Interviewer: The target is an MPT63-like domain-containing protein from Gordonia, with this sequence: MTHLKARTAVAAATAVMAGGAMVAAAPAATASPTPPPNTQSLYVSGDMAIAPGVHLLNIKAMGMRTANGTTSGRYVATVLDGRNPTPIQVRGPITCLYTNGDTASLIYPITGTTPDVLPADLRGAAAVQITVRKGSSSNRVGVMGPMPTSSFQGCKPGMTPFGFDGVVSINHR

The starting design is a 71-residue minibinder: QNYTKEEYERIMKEQRERIKKTLKKYLKFVKDPENKERLKNILKALIILVGGTPFQPGLKKFLKDLLKMVQ

In silico complex, binder last:
């Protein structure tokens, strides 16, 4: 399983940490239960570009908000060194999700980092808001924070000044 | 490809220099102060995060160089 030394660059831990998913043979039961009516969902996977060709973060998130306001999901940002992912990450649960048309926004408290440099009493103390906008030719992303978690008043969408090279899927059911 | 640690670091240093040149050209044409401010805040947060890690030698300096260029 050891890749060539280029992979030892740790950044190539691009093995995505996707634990080798052992695909169960019960596809219908494990595939996707039908979400409740009036569910909002967001999936993003791609790079935030601070200039054309200059990628800073890989962002992966999946979130859902049901009609009663229950919000769930996870967010992971991986620091890029050039276009190469590093093992350095920021993670957290999605606690606020907004979707409308081609726009979505999420807030995640930062509850974990790699390397683990976040003292236990500060986990969740700061949060980040991510806004994405789907475009016909290019997607856009914006970041607000990190700021104290208590300083956020909902997750109305913010500005999206940066390019997002990747997938943005926004769904209403 | 098999790279020693030293070869990998040289390759990454060269890549970082190319990225700085690209960003420098791009910033000549970007005047929006709010975009700069958001980029500054992102870079500051990343510098703090990276500063506690022995991984990726030179990454902290690279991020600091980017921050200087945005200011």
């Amino acid at each position: 399983m050891t890749h060539l030394k280029a992979r030892t660059a740790v950044a190539a831990a691009t093995a995505v940490m996707a634990g080798g998913a052992m695909v169960a043979a019960a596809p219908a039961a494990t595939a996707s239960p039908t979400p409740p009516p009036n569910t909002q969902s967001l999936y993003v996977s791609g790079d935030m570009a601070i200039a054309p060709g200059v990628h800073l973060l890989n962002i992966k998130a999946m979130g859902m908000r049901t009609a009663n306001g229950t919000t769930s999901g996870r967010y992971v940002a991986t620091v890029l060194d050039g276009r190469n992912p590093t093992p350095i990450q920021v993670r957290g649960p999605i606690t606020c999700l907004y979707t409308n048309g081609d726009t979505a926004s999420l807030i995640y408290p930062i509850t974990g980092t790699t390397p683990d440099v976040l003292p236990a009493d500060l986990r969740g103390a700061a949060a980040v808001q991510i806004t994405v906008r789907k475009g016909s030719s290019s997607n856009r992303v914006g970041v607000m924070g990190p700021m104290p978690t208590s300083s956020f008043q909902g997750c109305k969408p913010g500005m999206t000044p940066f390019g997002f090279d990747g997938v943005v899927s926004i769904n209403h059911r | 490809q098999n790279y020693t640690k030293e070869e990998y670091e040289r390759i990454m240093k060269e890549q970082r220099e190319r990225i700085k040149k690209t960003l420098k050209k791009y910033l000549k044409f970007v005047k929006d102060p709010e975009n700069k401010e958001r980029l500054k805040n992102i870079l500051k947060a990343l510098i703090i995060l990276v500063g506690g890690t022995p991984f990726q030698p030179g990454l902290k300096k690279f991020l600091k160089d980017l921050l200087k260029m945005v200011q």

What does the site look like?

Designer: The target's strands offer nonpolar side chains, including M48, I50, L56, V143 and F162, along with the acidic D81. Its loops add I88, P146, M159 and P161. The binder meets this surface with three helices and a loop. All structures and changes in binding here are computed, reflecting how a predictive model rates each variant's interface, and none is measured.

Interviewer: How does the first candidate, R16I/L59A, fare?

Designer: It is predicted to destabilize the complex greatly relative to the parent sequence, meaning the best design so far. Binder R16, in helix 1, forms a salt bridge with target D81, and L59, in helix 3, rests against the same aspartate. The candidate cannot be placed reliably. Losing both a countercharge and packing around D81 is a plausible cause, but the swaps can't be judged separately.

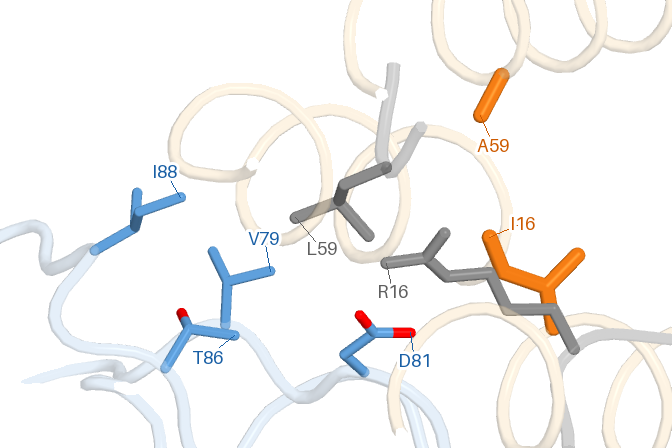
R16I/L59A laid onto the parent's pose near target V79, D81, T86 and I88, with old side chains gray, new ones orange and target residues blue. The close-ups each come from a single predicted structure, whose polar contacts are dashed; the description keeps to bonds found in a majority of the models.

Interviewer: What about Q15S/L49T?

Designer: Predicted affinity decreases. In the parent, Q15 hydrogen-bonds to target N84, while L49, in helix 2, lies against target I88 and T113. Both replacements are shorter and may not reach those partners, although the candidate's position is too uncertain to tell.

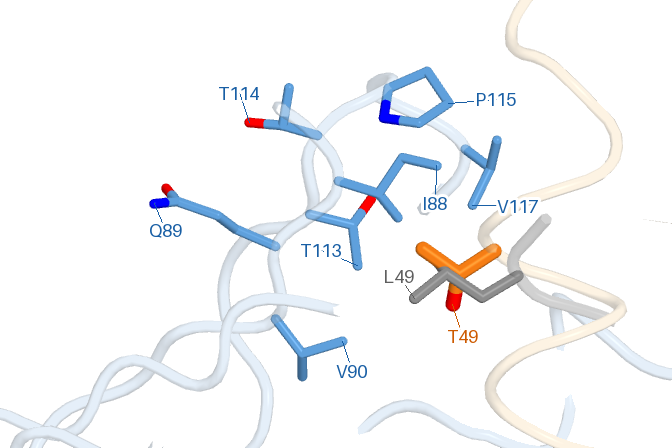
L49T beside target I88, V90, T113 and P115.

Interviewer: And Q56M, in the binder's loop?

Designer: Predicted affinity decreases sharply. Q56 sits against target T86, and methionine keeps a similar length while giving up the polar amide. That polarity may matter, but no dependable arrangement emerges to explain so large a loss.

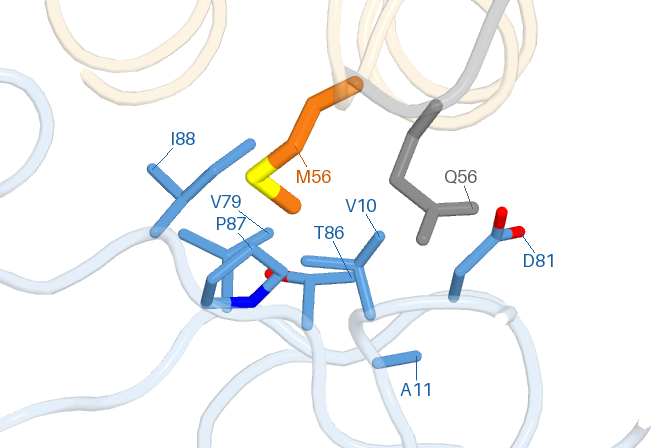
Q56M laid onto the parent's pose near target D81, T86, P87 and I88.

Interviewer: What does I42Y do?

Designer: It is predicted to destabilize the complex. Binder I42, in helix 2, nestles among target M48, V143 and F162. The model can't settle on a placement for this candidate, but a large ring tipped with a hydroxyl may fit that nonpolar patch poorly.

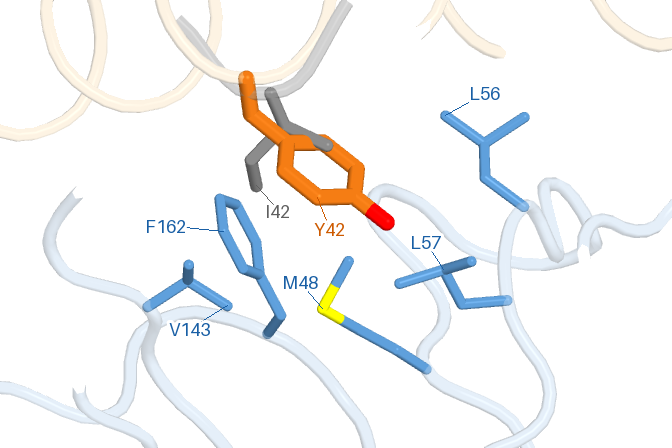
I42Y among target M48, L56, L57, V143 and F162.

Interviewer: How about R38M, a turn away on that helix?

Designer: Predicted affinity increases greatly, and this becomes the parent sequence. Arginine only grazes target V143, M144 and M159, whereas methionine settles against G142, V143, M159, P161 and F162. The likely reason is that a flexible, uncharged side chain can lie on this largely hydrophobic surface without the cost of pulling a charge out of water.

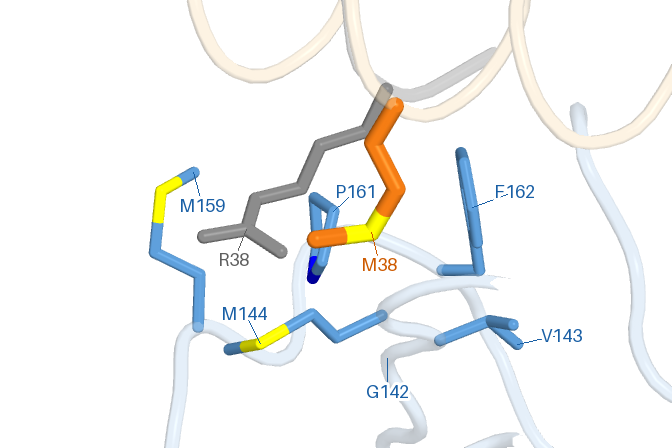
R38M with target G142, V143, M144, M159, P161 and F162.

Interviewer: What happens with Y26F/L49I?

Designer: The pair is predicted to destabilize the complex severely. At binder position 26, in helix 1, phenylalanine keeps tyrosine's contacts with target A51 and P52. At 49, packing shifts from target I88 and T113 to V90. Isoleucine branches closer to the backbone than leucine, so shape may be the problem, though neither swap is isolated.

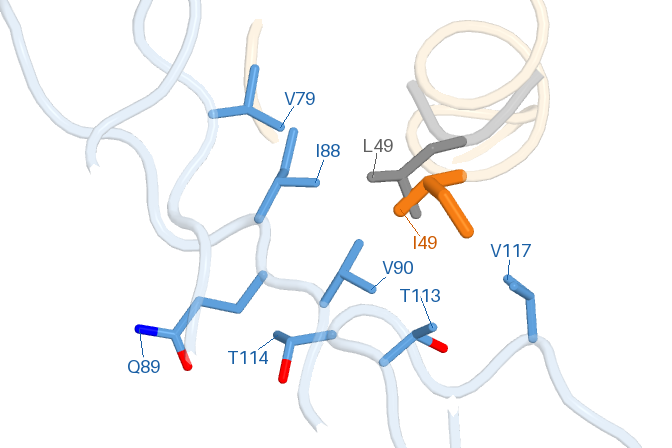
L49I near target V79, I88, V90 and T113.

Interviewer: And L23F?

Designer: Predicted affinity is essentially unchanged, so the parent stays. The ring, in helix 1, keeps leucine's contact with target I50 and also reaches A51. Elsewhere, binder L49 picks up target V90 while binder T22 loses target V54, so gains and losses may cancel.

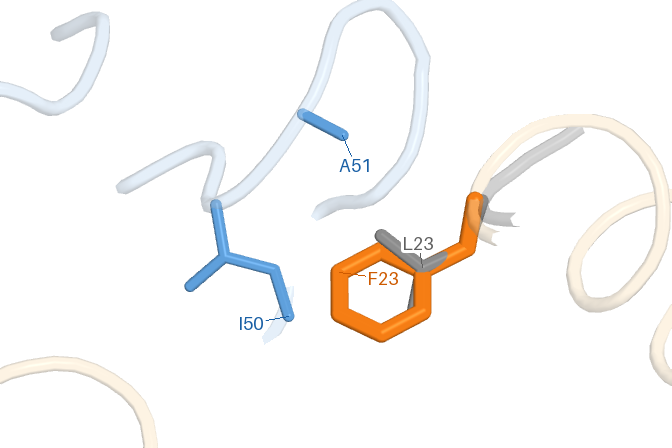
L23F beside target I50 and A51.

Interviewer: Where does I42F/L49I land?

Designer: Predicted affinity decreases. Binder F42 keeps target M48 but trades V143 and F162 for I50, L56 and L57, and binder I49 again moves from target I88 and T113 to V90. The binder's L63 and L66 now reach target L56, while its L46 loses target L57. This suggests a rearranged interface whose new contacts don't repay the lost ones.

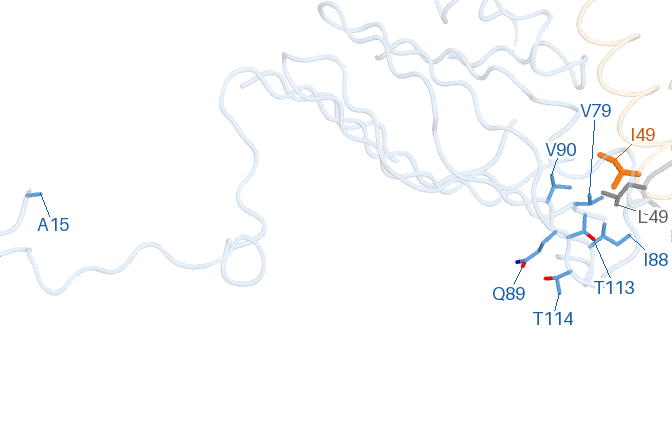
L49I with target I88, Q89, V90, T113 and T114.

Interviewer: What comes of Y26F/M38Q?

Designer: The complex is predicted to be about as stable as before, and neither swap is kept. F26 still lies on target A51 and P52. Q38 retains most of methionine's packing and hydrogen-bonds to the backbone of target V143 and M159, while binder N35 gains a hydrogen bond to the backbone of target P161. Position 38 therefore seems to accept a neutral polar group that finds partners. The result also points to L49I as the likelier liability in Y26F/L49I.

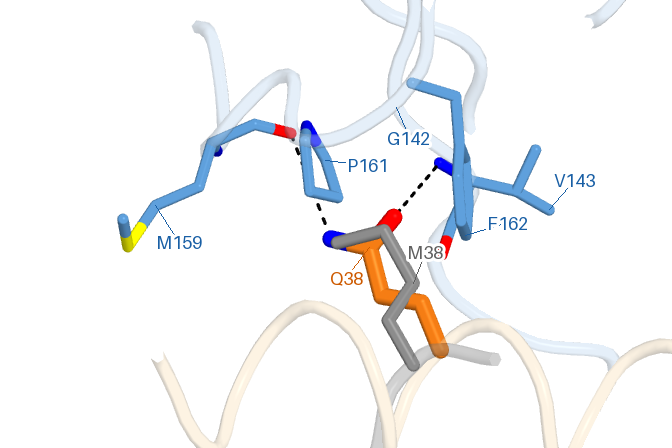
M38Q among target G142, V143, M159, P161 and F162.

Interviewer: What is the effect of I48T?

Designer: Predicted affinity holds steady, and the parent is retained. Neither side chain at this helix 2 position touches the target consistently, which probably explains why a smaller, more polar residue is tolerated.

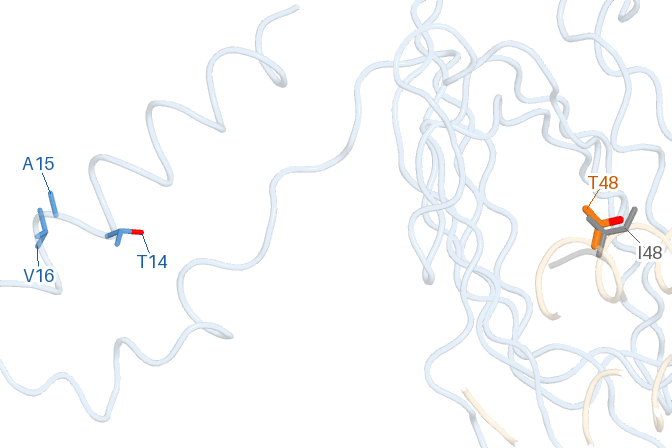
I48T with target T14, A15 and V16.

Interviewer: How does T22W/L59F compare?

Designer: It brings a large decrease in predicted affinity. Binder T22 rests on target V54, but tryptophan only brushes V54 and P52. Binder F59 keeps target D81 and adds V79 and L80. Meanwhile, the binder's L23, L46 and Q56 lose target I50, L57 and T86, respectively. The added bulk may push the partners out of register, though either ring could be responsible.

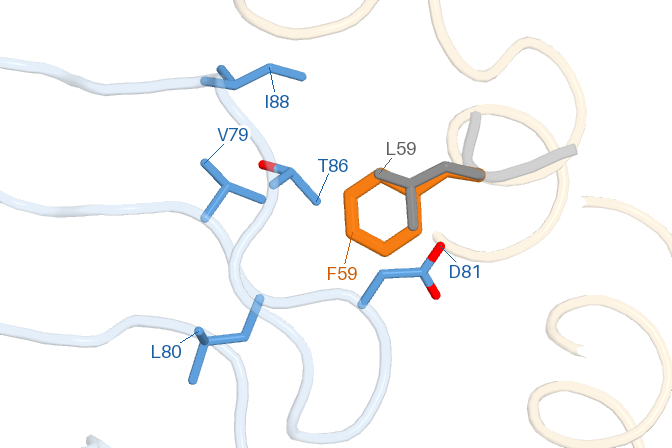
L59F near target V79, L80, D81, T86 and I88.

Interviewer: And A45L?

Designer: That swap is predicted to destabilize the complex. Alanine and leucine both meet target P146 from helix 2, and binder L49 gains target V90, so the contacts don't explain the loss. Perhaps the helix sits too close here to house a larger side chain comfortably.

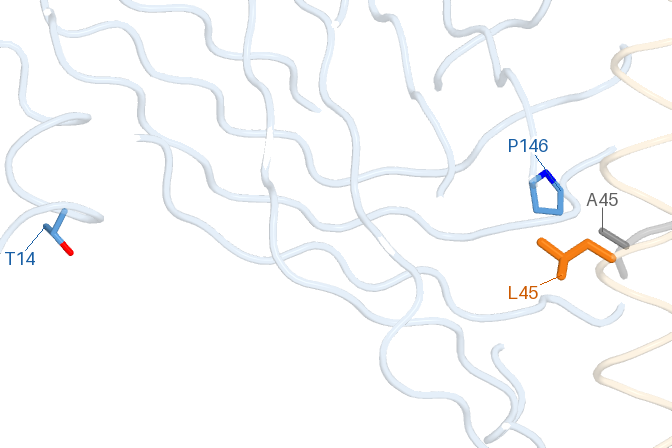
A45L beside target T14 and P146.

Interviewer: What about R16K?

Designer: Predicted affinity decreases, even though lysine keeps the salt bridge to target D81. Charge alone is apparently not enough. Arginine's longer reach and flat guanidinium group, which can engage both oxygens of a carboxylate, may give it better geometry.

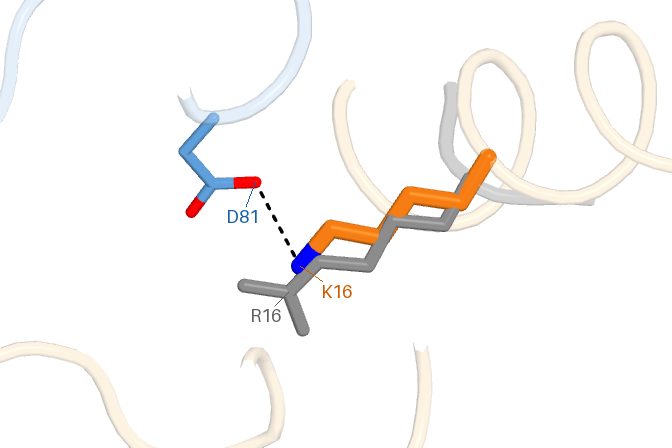
R16K with target D81.

Interviewer: How does I19N/N35I turn out?

Designer: It is predicted to stabilize the complex, and both swaps enter the parent sequence. In helix 1, N19 touches target V54 as isoleucine does. In helix 2, I35 keeps asparagine's contact with target P161 and adds M159. Broader nonpolar packing on that target loop is a reasonable explanation, but the gain can only be assigned to the pair.

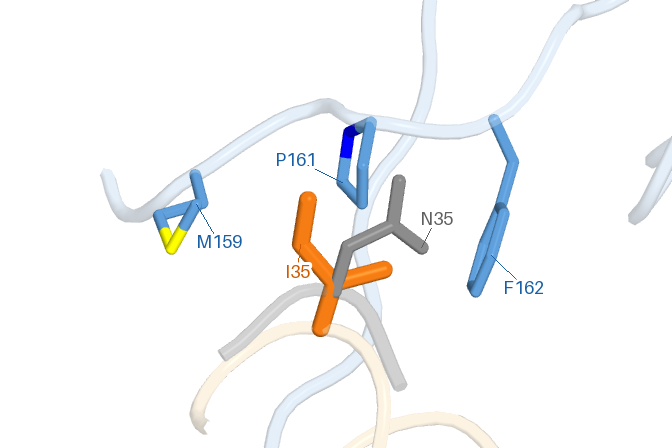
N35I near target M159, P161 and F162.

Interviewer: What does Y26R/D32P give?

Designer: There is no appreciable change in predicted affinity, so the parent stands. Binder R26 keeps target A51, gives up P52 and hydrogen-bonds to the backbone of I50 and P161, but it also approaches the positively charged target R140. In a binder loop, P32 leans on target M159, which aspartate hardly reaches. However, binder E34 loses that methionine, and binder I42 loses target F162. Repulsion and lost packing may offset the additions.

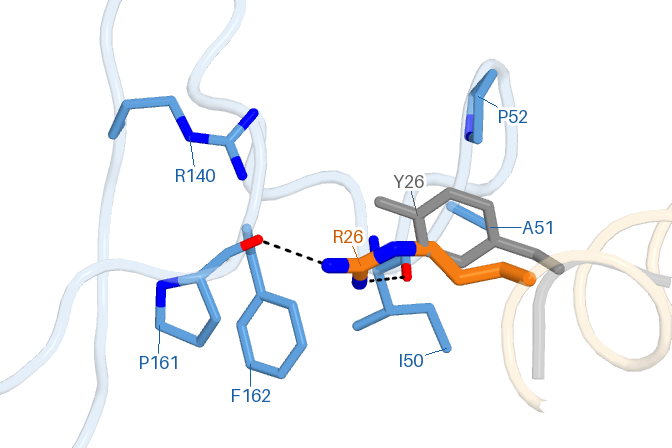
Y26R among target I50, A51, P52, R140 and P161.

Interviewer: And I35L?

Designer: Predicted stability stays about level, and I35 remains. Leucine keeps target P161 and exchanges M159 for F162. Either of these nonpolar shapes seems able to cover this part of the site.

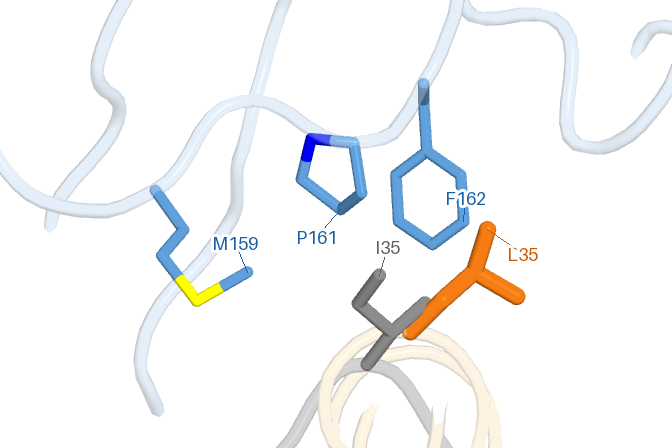
I35L with target M159, P161 and F162.

Interviewer: What happens with L23F/K60L?

Designer: Predicted affinity increases, and both swaps are carried forward. F23 lies against target I50, just as leucine does, and binder position 60, in helix 3, has no consistent target contact before or after. The contacts leave the gain unexplained. L23F alone is neutral in an earlier parent, so K60L may help within the binder, or the effect may depend on the combination or the changed background.

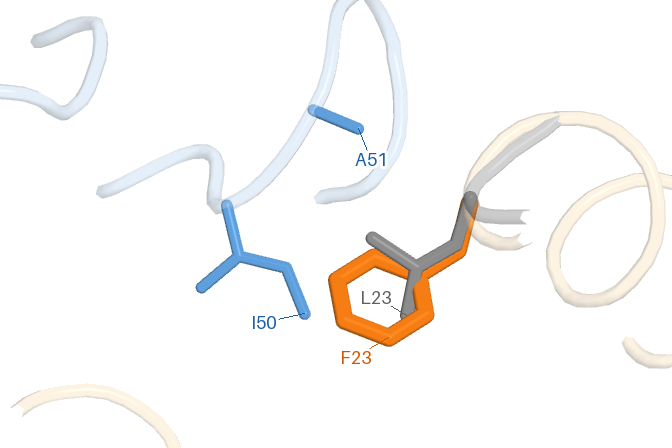
L23F near target I50 and A51.

Interviewer: Which design is best overall?

Designer: The one carrying I19N/L23F/N35I/R38M/K60L, with a large increase in predicted affinity over the start and a confidently modelled interface. Its sequence is: QNYTKEEYERIMKEQRERNKKTFKKYLKFVKDPEIKEMLKNILKALIILVGGTPFQPGLLKFLKDLLKMVQ

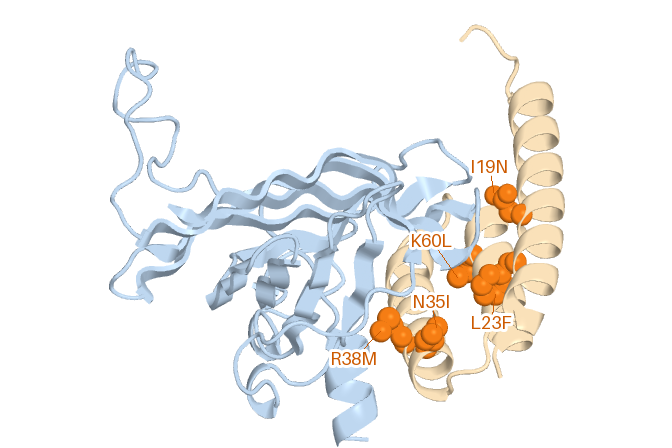
The whole final complex, with the target pale blue, the binder pale orange and side chains that differ from the start as orange spheres.

Interviewer: So what does this target want from a binder?

Designer: The predictions favor a largely nonpolar face on helix 2. The clearest preference is for an uncharged residue at binder position 38, against target V143, P161 and F162: methionine, or apparently glutamine, over arginine. Nearby, position 35 takes isoleucine or leucine. Further along, they favor isoleucine over an aromatic ring at 42, alanine over leucine at 45, and leucine at 49 against target I88 and T113, though the evidence for 49 comes only from paired swaps.

Elsewhere, they favor arginine at binder position 16 opposite target D81, and glutamine at 56. Position 23 covers target I50 with leucine or phenylalanine, and the best design pairs F23 with L60. Positions 26 and 48 appear tolerant. Avoid replacing R16, even with lysine, putting methionine at 56, shortening 15 and 49 together, or adding large rings at both 22 and 59. In these predictions, a side chain has to suit the local shape and polarity, and extra hydrophobic bulk alone is not enough.